# Recognition of an Imm33 protein by a nanobody

The target is an Imm33 domain-containing immunity protein from Burkholderiales, and the sequence used may be just one domain of it.

Target sequence: MTSLTCVATEVITTRQKPVGYAYRTAPATPTDSGWRFLSGSESEKYMNQPTHYITCVLADFALEHPDVVPLLDHPAGSAFERADASEAFEAVPLE

Its site combines strand residues (Val7, Tyr21, Tyr23, Arg36, Tyr53, Glu81), a helical stretch around Asn48 and Pro50, and loop residues including Thr25 to Pro30 and Glu95. The binder is a nanobody, numbered sequentially along its chain.

Starting nanobody: QVQLQESGGGLVQAGGSLRLSCAASGTDFIFLYMGWYRQAPGKEREFVATIDINGTTYYADSVKGRFTISRDNAKNTVYLQMNSLKPEDTAVYYCAVEAPRARNPRELSNYWGQGTQVTVSS

Here is the predicted structure of the unmutated complex.
Amino acid sequence: MTSLTCVATEVITTRQKPVGYAYRTAPATPTDSGWRFLSGSESEKYMNQPTHYITCVLADFALEHPDVVPLLDHPAGSAFERADASEAFEAVPLE
Amino acid sequence: QVQLQESGGGLVQAGGSLRLSCAASGTDFIFLYMGWYRQAPGKEREFVATIDINGTTYYADSVKGRFTISRDNAKNTVYLQMNSLKPEDTAVYYCAVEAPRARNPRELSNYWGQGTQVTVSS
């Protein structure tokens, strides 16, 4: 079990919205997995507020959001989306 | 689009100080992370310091207590104050930033500067 971290928007962690958009970027810190999780409906104004980002332990996040587990072995540069929680994630271009 | 302008590098004697700056332009984003990496000749690039959008700081063990990272979100600028410099700190220092990504992004998530040389003489 790794102690790697990820970042999620507070609508996911606090308001328990499902993940609808996920991407993996280069690690920003030595313990950063590079994973970033969004609901997919965040407005630009919402995204520009520092309090809307929560750093999580990746393993704990995956327990609470098991839908993301199949995504986690994909490399940096990967991104995934779905329209709602009843659908499977589709790979999408990150860039 | 997003461009990073590093400044503040140069030549300094051991024990001295330098302050690096990196200003981002071409965007209205507040970056999720802004940070510094360095690469000495013949070595791999290594992590130096990062500061997140909330002001939480992270440092490599080799620089803790000597380097201080800070950011000014209004200016989209990150700073690295380097004190008690050692010859081992000699490297090209790169600024790196991470933009937050919305579902339909038009830009890259990560941007890198071209680097600024820091040389610490004994």

Each candidate is made from the current lead, the best design so far, and compared with it. All structures and binding effects here come from computation, not experiment.

## T50I and S109H

In the binder, CDR2 Thr50 grazes target Ala28, and CDR3 Ser109 hydrogen-bonds to target Thr25. With T50I and S109H, predicted affinity is lower. Ile50 packs against target Ala28 and Thr29, but His109 finds no lasting partner. The added packing may not repay the lost hydrogen bond, and the starting design stays.

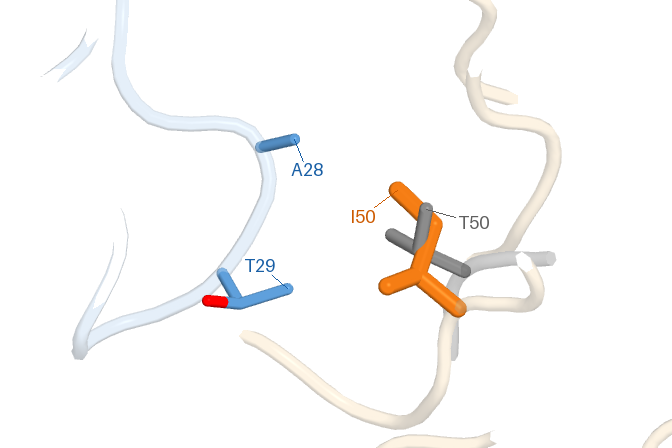
T50I beside target Ala28 and Thr29, with the old side chain gray, the new one orange and target residues blue. Each close-up shows one of several predicted models, with close polar atoms joined by dashes; the text counts only contacts that most of the models share.

## E98L and R103Y

Two CDR3 salt bridges are involved: Glu98 pairs with target Arg36, despite nearby Asp32, and Arg103 with target Glu81. Computed binding goes down sharply with E98L and R103Y. The nanobody shifts, Leu98 rests on target Ala28, and Tyr103 has no stable contact. Losing both ion pairs probably unseats the loop.

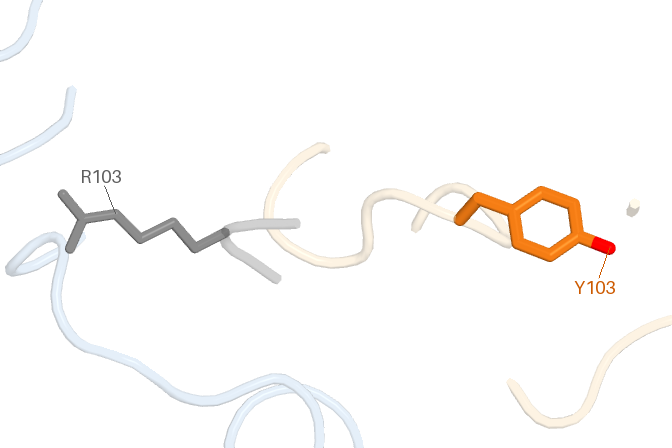
R103Y, with the old binder laid onto the new pose and no target residue near enough to draw.

## Y33F and L108H

CDR1 Tyr33 packs against target Val7 and Ala28, and CDR3 Leu108 against target Glu95. Together, Y33F and L108H are predicted to strengthen binding, and this candidate becomes the current lead. Phe33 keeps the same packing without a hydroxyl, while His108 adds a hydrogen bond to Glu95. Each plausibly matches its neighbors' polarity better, though their contributions cannot be separated.

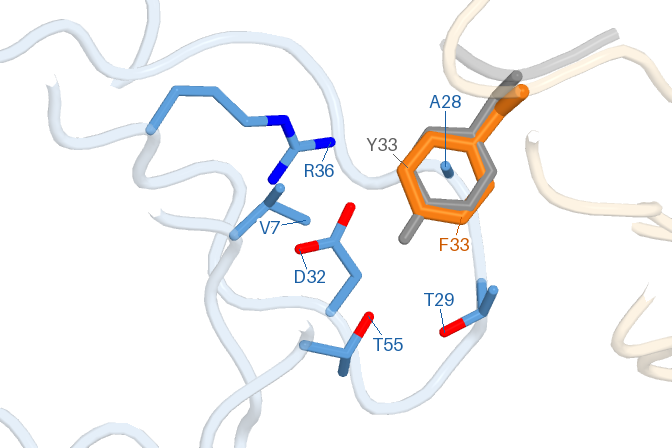
Y33F among target Val7, Ala28, Thr29, Asp32, Arg36 and Thr55.

## I30H and E98T

CDR1 Ile30 lies against target Asn48 and Pro50, its backbone hydrogen-bonding to Asn48, while binder Glu98 pairs with target Arg36. Predicted affinity falls steeply with I30H and E98T. In a shifted pose, His30 retains only Pro50, and Thr98 merely brushes target Ala28. The missing salt bridge is again a likely cause. Neither edit is kept.

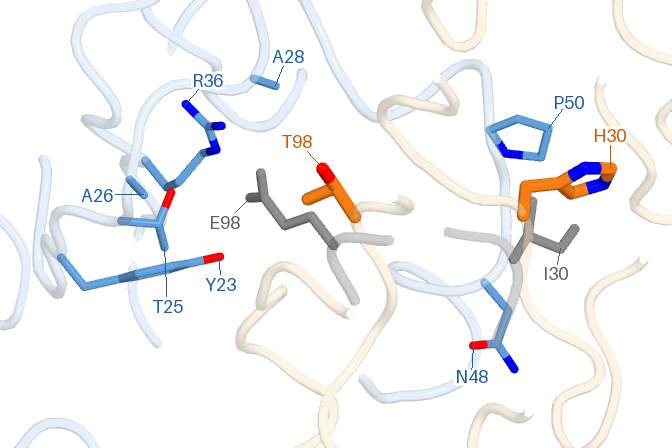
I30H and E98T near target Ala28, Arg36, Asn48 and Pro50.

## E98K and P100W

E98K reverses the charge facing target Arg36, and P100W enlarges a CDR3 residue that rests on target Tyr53. This candidate's predicted affinity is much lower. Trp100 makes broad contact with target Tyr23, Arg36, Leu38, Met47 and Tyr53, and Lys98 bonds to the backbone of target Ala26. However, the pose moves and CDR1 loses its hydrogen bonds to target Asn48. The new packing apparently cannot compensate for the lost anchors.

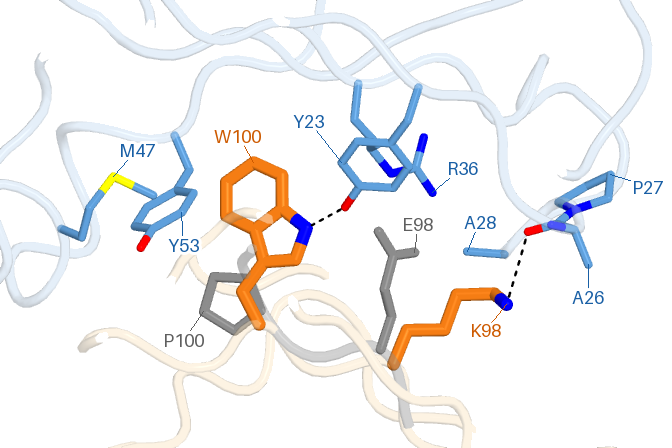
P100W and E98K near target Tyr23, Ala26, Arg36, Met47 and Tyr53.

## F33L and R101N

Binder Phe33 covers target Val7 and Ala28, while CDR3 Arg101 lies along target Tyr23 and Leu94. F33L with R101N is predicted to weaken binding greatly. Leu33 no longer reaches Val7, Asn101 holds no lasting contact, and the nanobody repositions. The smaller side chains may leave both patches underfilled.

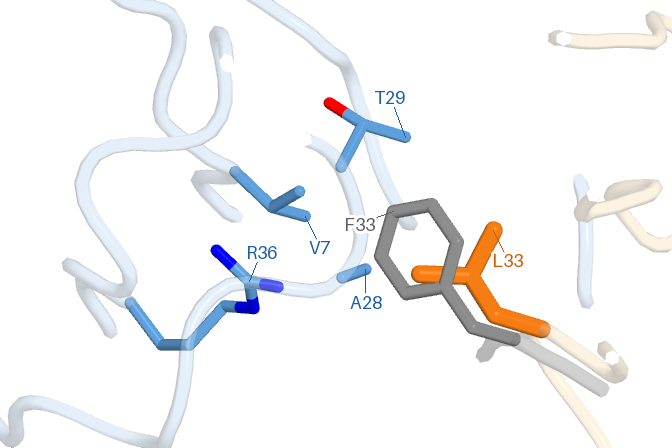
F33L near target Val7, Ala28, Thr29 and Arg36.

## F29N and H108N

CDR1 Phe29 only skims target Asn48, whereas binder His108 hydrogen-bonds to target Glu95. After F29N and H108N, predicted affinity is essentially unchanged, and the current lead stands. Each asparagine just grazes the old partner, which suggests that the histidine's bond is dispensable.

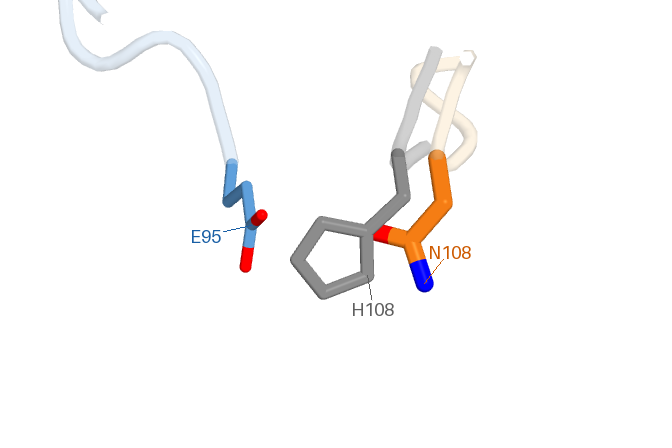
H108N beside target Glu95.

## L32Q and R106S

CDR1 Leu32 packs against target Tyr53, and CDR3 Arg106 has no consistent partner. L32Q and R106S send computed binding far down. Gln32 still meets Tyr53 and gains a hydrogen bond to target Tyr23, while Ser106 brushes target Glu95. The contacts explain little, although burying an amide in place of leucine could be costly.

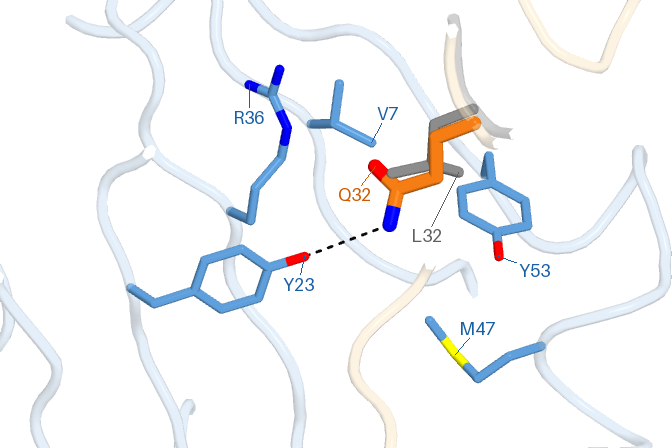
L32Q among target Val7, Tyr23, Arg36, Met47 and Tyr53.

## L32P and Y58H

Binder Leu32 sits on target Tyr53, and CDR2 Tyr58 on target Thr29. Predicted affinity falls markedly with L32P and Y58H. Both replacements keep those partners, but binder Asp28 and Asn54 lose hydrogen bonds to target Asn48 and Tyr53, respectively. Proline may distort CDR1, and both results at position 32 are consistent with a preference for leucine.

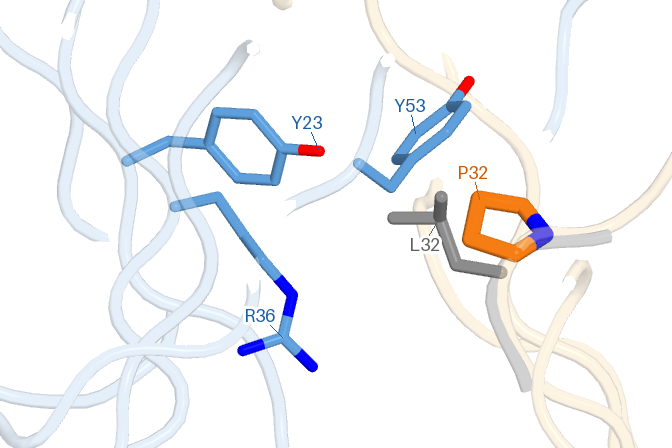
L32P near target Tyr23, Arg36 and Tyr53.

## N54S and E98F

CDR2 Asn54 hydrogen-bonds to the backbone of target Tyr53, and binder Glu98 pairs with target Arg36. For N54S with E98F, predicted affinity is lower. The pose changes, Ser54 loses contact, and Phe98 lies against Arg36. An aromatic ring can associate with arginine, but here it seems a poor substitute for a carboxylate.

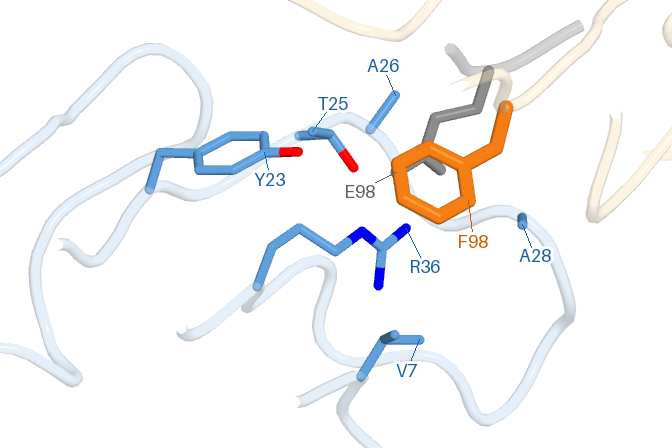
E98F near target Tyr23, Thr25, Ala28 and Arg36.

## D28E and I53L

The backbone of CDR1 Asp28 bonds to target Asn48, and CDR2 Ile53 packs against target Pro50 and Tyr53. Computed binding goes down with D28E and I53L. As the nanobody shifts, Glu28 loses that bond and approaches the like-charged target Glu44, while Leu53 keeps only Pro50. Even conservative edits appear able to disturb this fit.

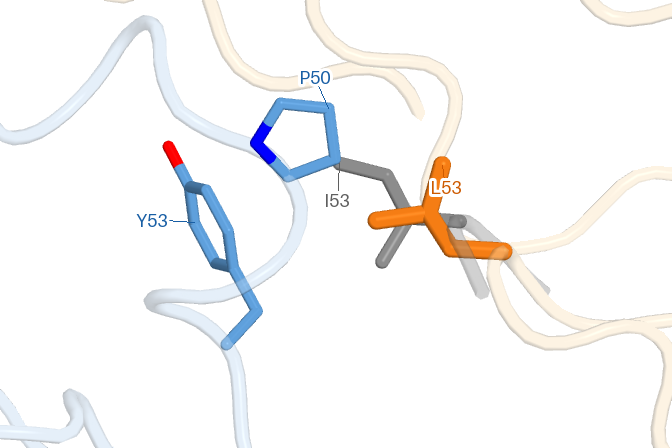
I53L beside target Pro50 and Tyr53.

## I30P and R101N

Binder Ile30 contacts target Asn48 and Pro50, and binder Arg101 contacts target Tyr23 and Leu94. I30P and R101N leave predicted affinity about level, so the current lead remains. Pro30 gives up the backbone hydrogen bond but extends its packing to target Tyr53, and Asn101 hydrogen-bonds to target Tyr21 and Tyr23. Since R101N is tolerated here, suspicion for the earlier loss moves toward F33L.

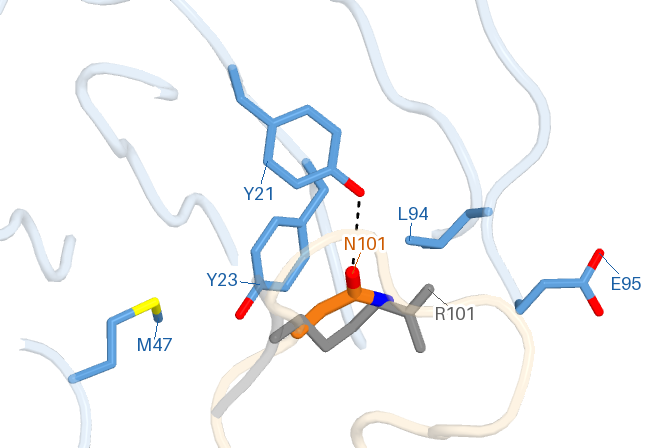
R101N among target Tyr21, Tyr23, Met47, Leu94 and Glu95.

## N54Y and N110Y

Binder Asn54 bonds to the backbone of target Tyr53, and CDR3 Asn110 to target Thr25. N54Y and N110Y are predicted to weaken binding substantially. Tyr54 bonds to the target backbone at Pro50 and Tyr53, but Tyr110 only skims the target loop from Thr25 to Ala28. CDR1 also loses its bonds to target Asn48, perhaps because the bulky rings fit poorly.

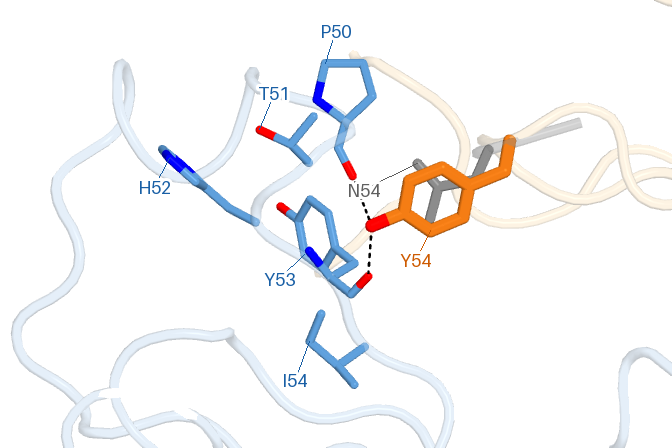
N54Y beside target Pro50, Thr51, His52, Tyr53 and Ile54.

## T50D and D52Q

In CDR2, Thr50 now packs against target Thr29, and Asp52 lightly touches target Thr55. Predicted affinity falls with T50D and D52Q. Asp50 keeps its contact and Gln52 hydrogen-bonds to Thr55, but binder Asn54 loses its bond to target Tyr53. That loss, or partial burial of the new carboxylate, may outweigh the gain.

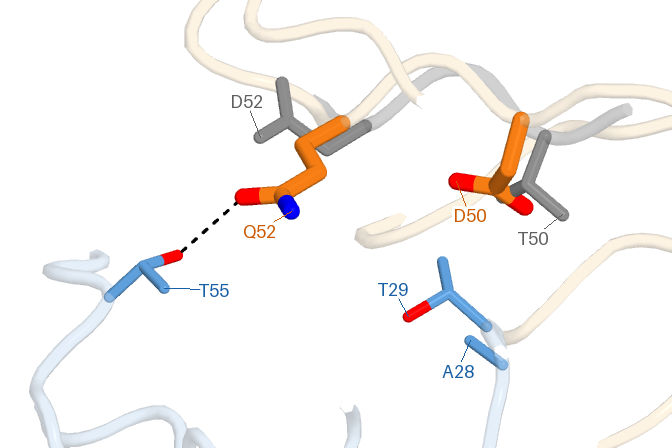
T50D and D52Q near target Ala28, Thr29 and Thr55.

## N54D and R101K

Binder Asn54 bonds to the backbone of target Tyr53, while binder Arg101 engages target Tyr23 and Leu94. With N54D and R101K, computed binding goes down. Lys101 reproduces the arginine's contacts, but Asp54 has no lasting partner. N54D is the likelier cause, since a carboxylate cannot donate a hydrogen bond to a backbone carbonyl.

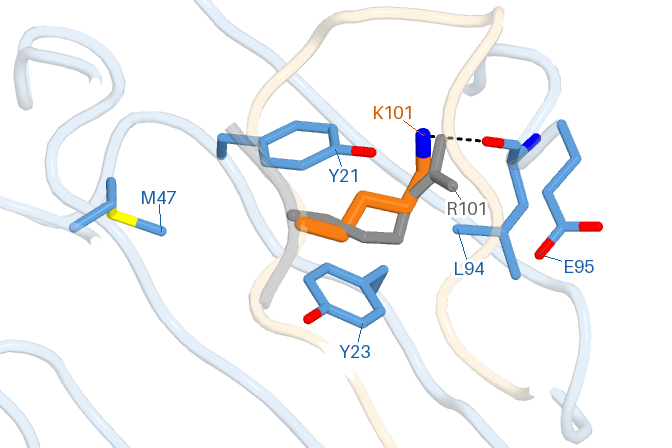
R101K among target Tyr21, Tyr23, Met47, Leu94 and Glu95.

## F33L and R103N

Binder Phe33 spans target Val7 and Ala28, and binder Arg103 forms its salt bridge with target Glu81. Predicted affinity is far lower with F33L and R103N. The pose shifts, Asn103 moves to target Glu44, and Leu33 again misses Val7. Either edit could contribute, but the repeated loss with F33L suggests that position 33 needs a ring.

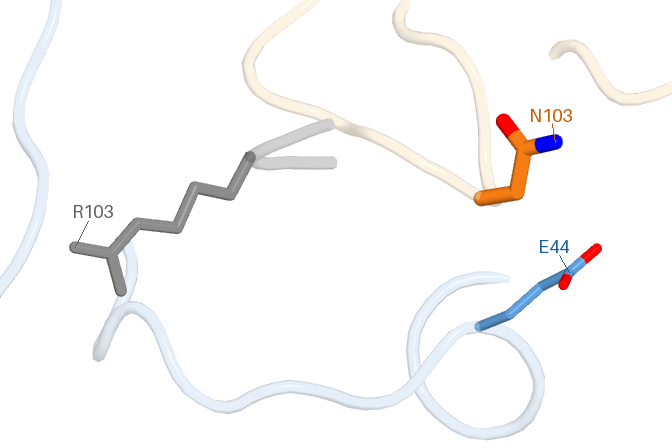
R103N beside target Glu44, with the old binder laid onto the new pose.

## I30M and A102M

Binder Ile30 packs against target Asn48 and Pro50, while CDR3 Ala102 scarcely reaches target Tyr21, Leu38 and Met47. Predicted affinity rises with I30M and A102M, making this candidate the current lead. Met30 preserves the packing and the backbone bond to Asn48, and Met102 extends over target Ser43, Glu44 and Met47. Its flexible chain probably fills space that alanine leaves open, though neither edit is tested alone.

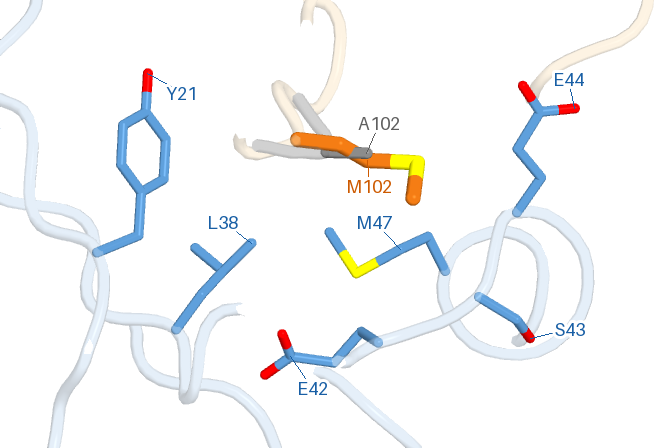
A102M near target Tyr21, Leu38, Ser43, Glu44 and Met47.

## P100I and R103S

Binder Pro100 rests on target Tyr53, and binder Arg103 pairs with target Glu81. P100I and R103S are predicted to strengthen binding, and both are kept. The pose shifts, leaving Ile100 in only light contact and Ser103 against target Glu44. Binder Arg106 now supplies the salt bridge to Glu81, and binder Met30 reaches target Tyr53. Removing the proline may let CDR3 rearrange, which would help explain why giving up Arg103 is tolerated here, unlike before.

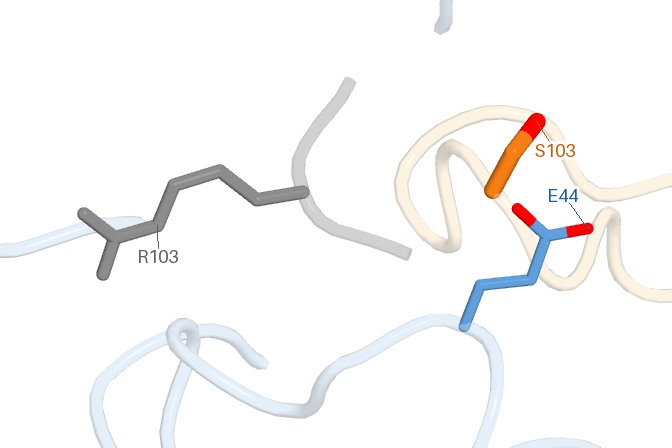
R103S beside target Glu44, with the old binder laid onto the new pose.

## The resulting nanobody

The best design overall carries I30M, Y33F, P100I, A102M, R103S and L108H. Its predicted affinity is far higher than that of the starting design, and its interface is modelled with confidence.

Final sequence: QVQLQESGGGLVQAGGSLRLSCAASGTDFMFLFMGWYRQAPGKEREFVATIDINGTTYYADSVKGRFTISRDNAKNTVYLQMNSLKPEDTAVYYCAVEAIRMSNPREHSNYWGQGTQVTVSS

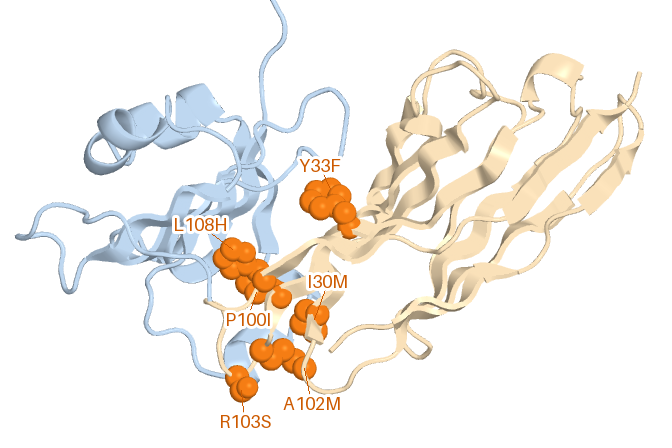
The whole final complex, with the target pale blue, the binder pale orange and side chains that differ from the start as orange spheres.

## What the target wants from a binder

The predictions favor a nonpolar core: an aromatic binder residue 33 over target Val7 and Ala28, with binder Met30, Leu32 and Ile53 around target Tyr53 and, for Met30 and Ile53, Pro50. A long, flexible side chain at binder position 102 appears to suit target Met47.

They also favor complementary charges, with binder Glu98 facing target Arg36 and a CDR3 arginine, at 103 or 106 depending on the pose, facing target Glu81. Modest polar side chains complete the fit, with binder Asn54 bonding to the target backbone and binder Asn110 to target Thr25. Binder positions 101 and 108 seem more permissive.

Although edits always come in pairs, the predictions argue against removing the acid at binder position 98, shrinking Phe33 to leucine, placing glutamine or proline at 32, or replacing Asn54. Extra contacts from a bulky side chain tend not to help computed binding when established anchors are lost.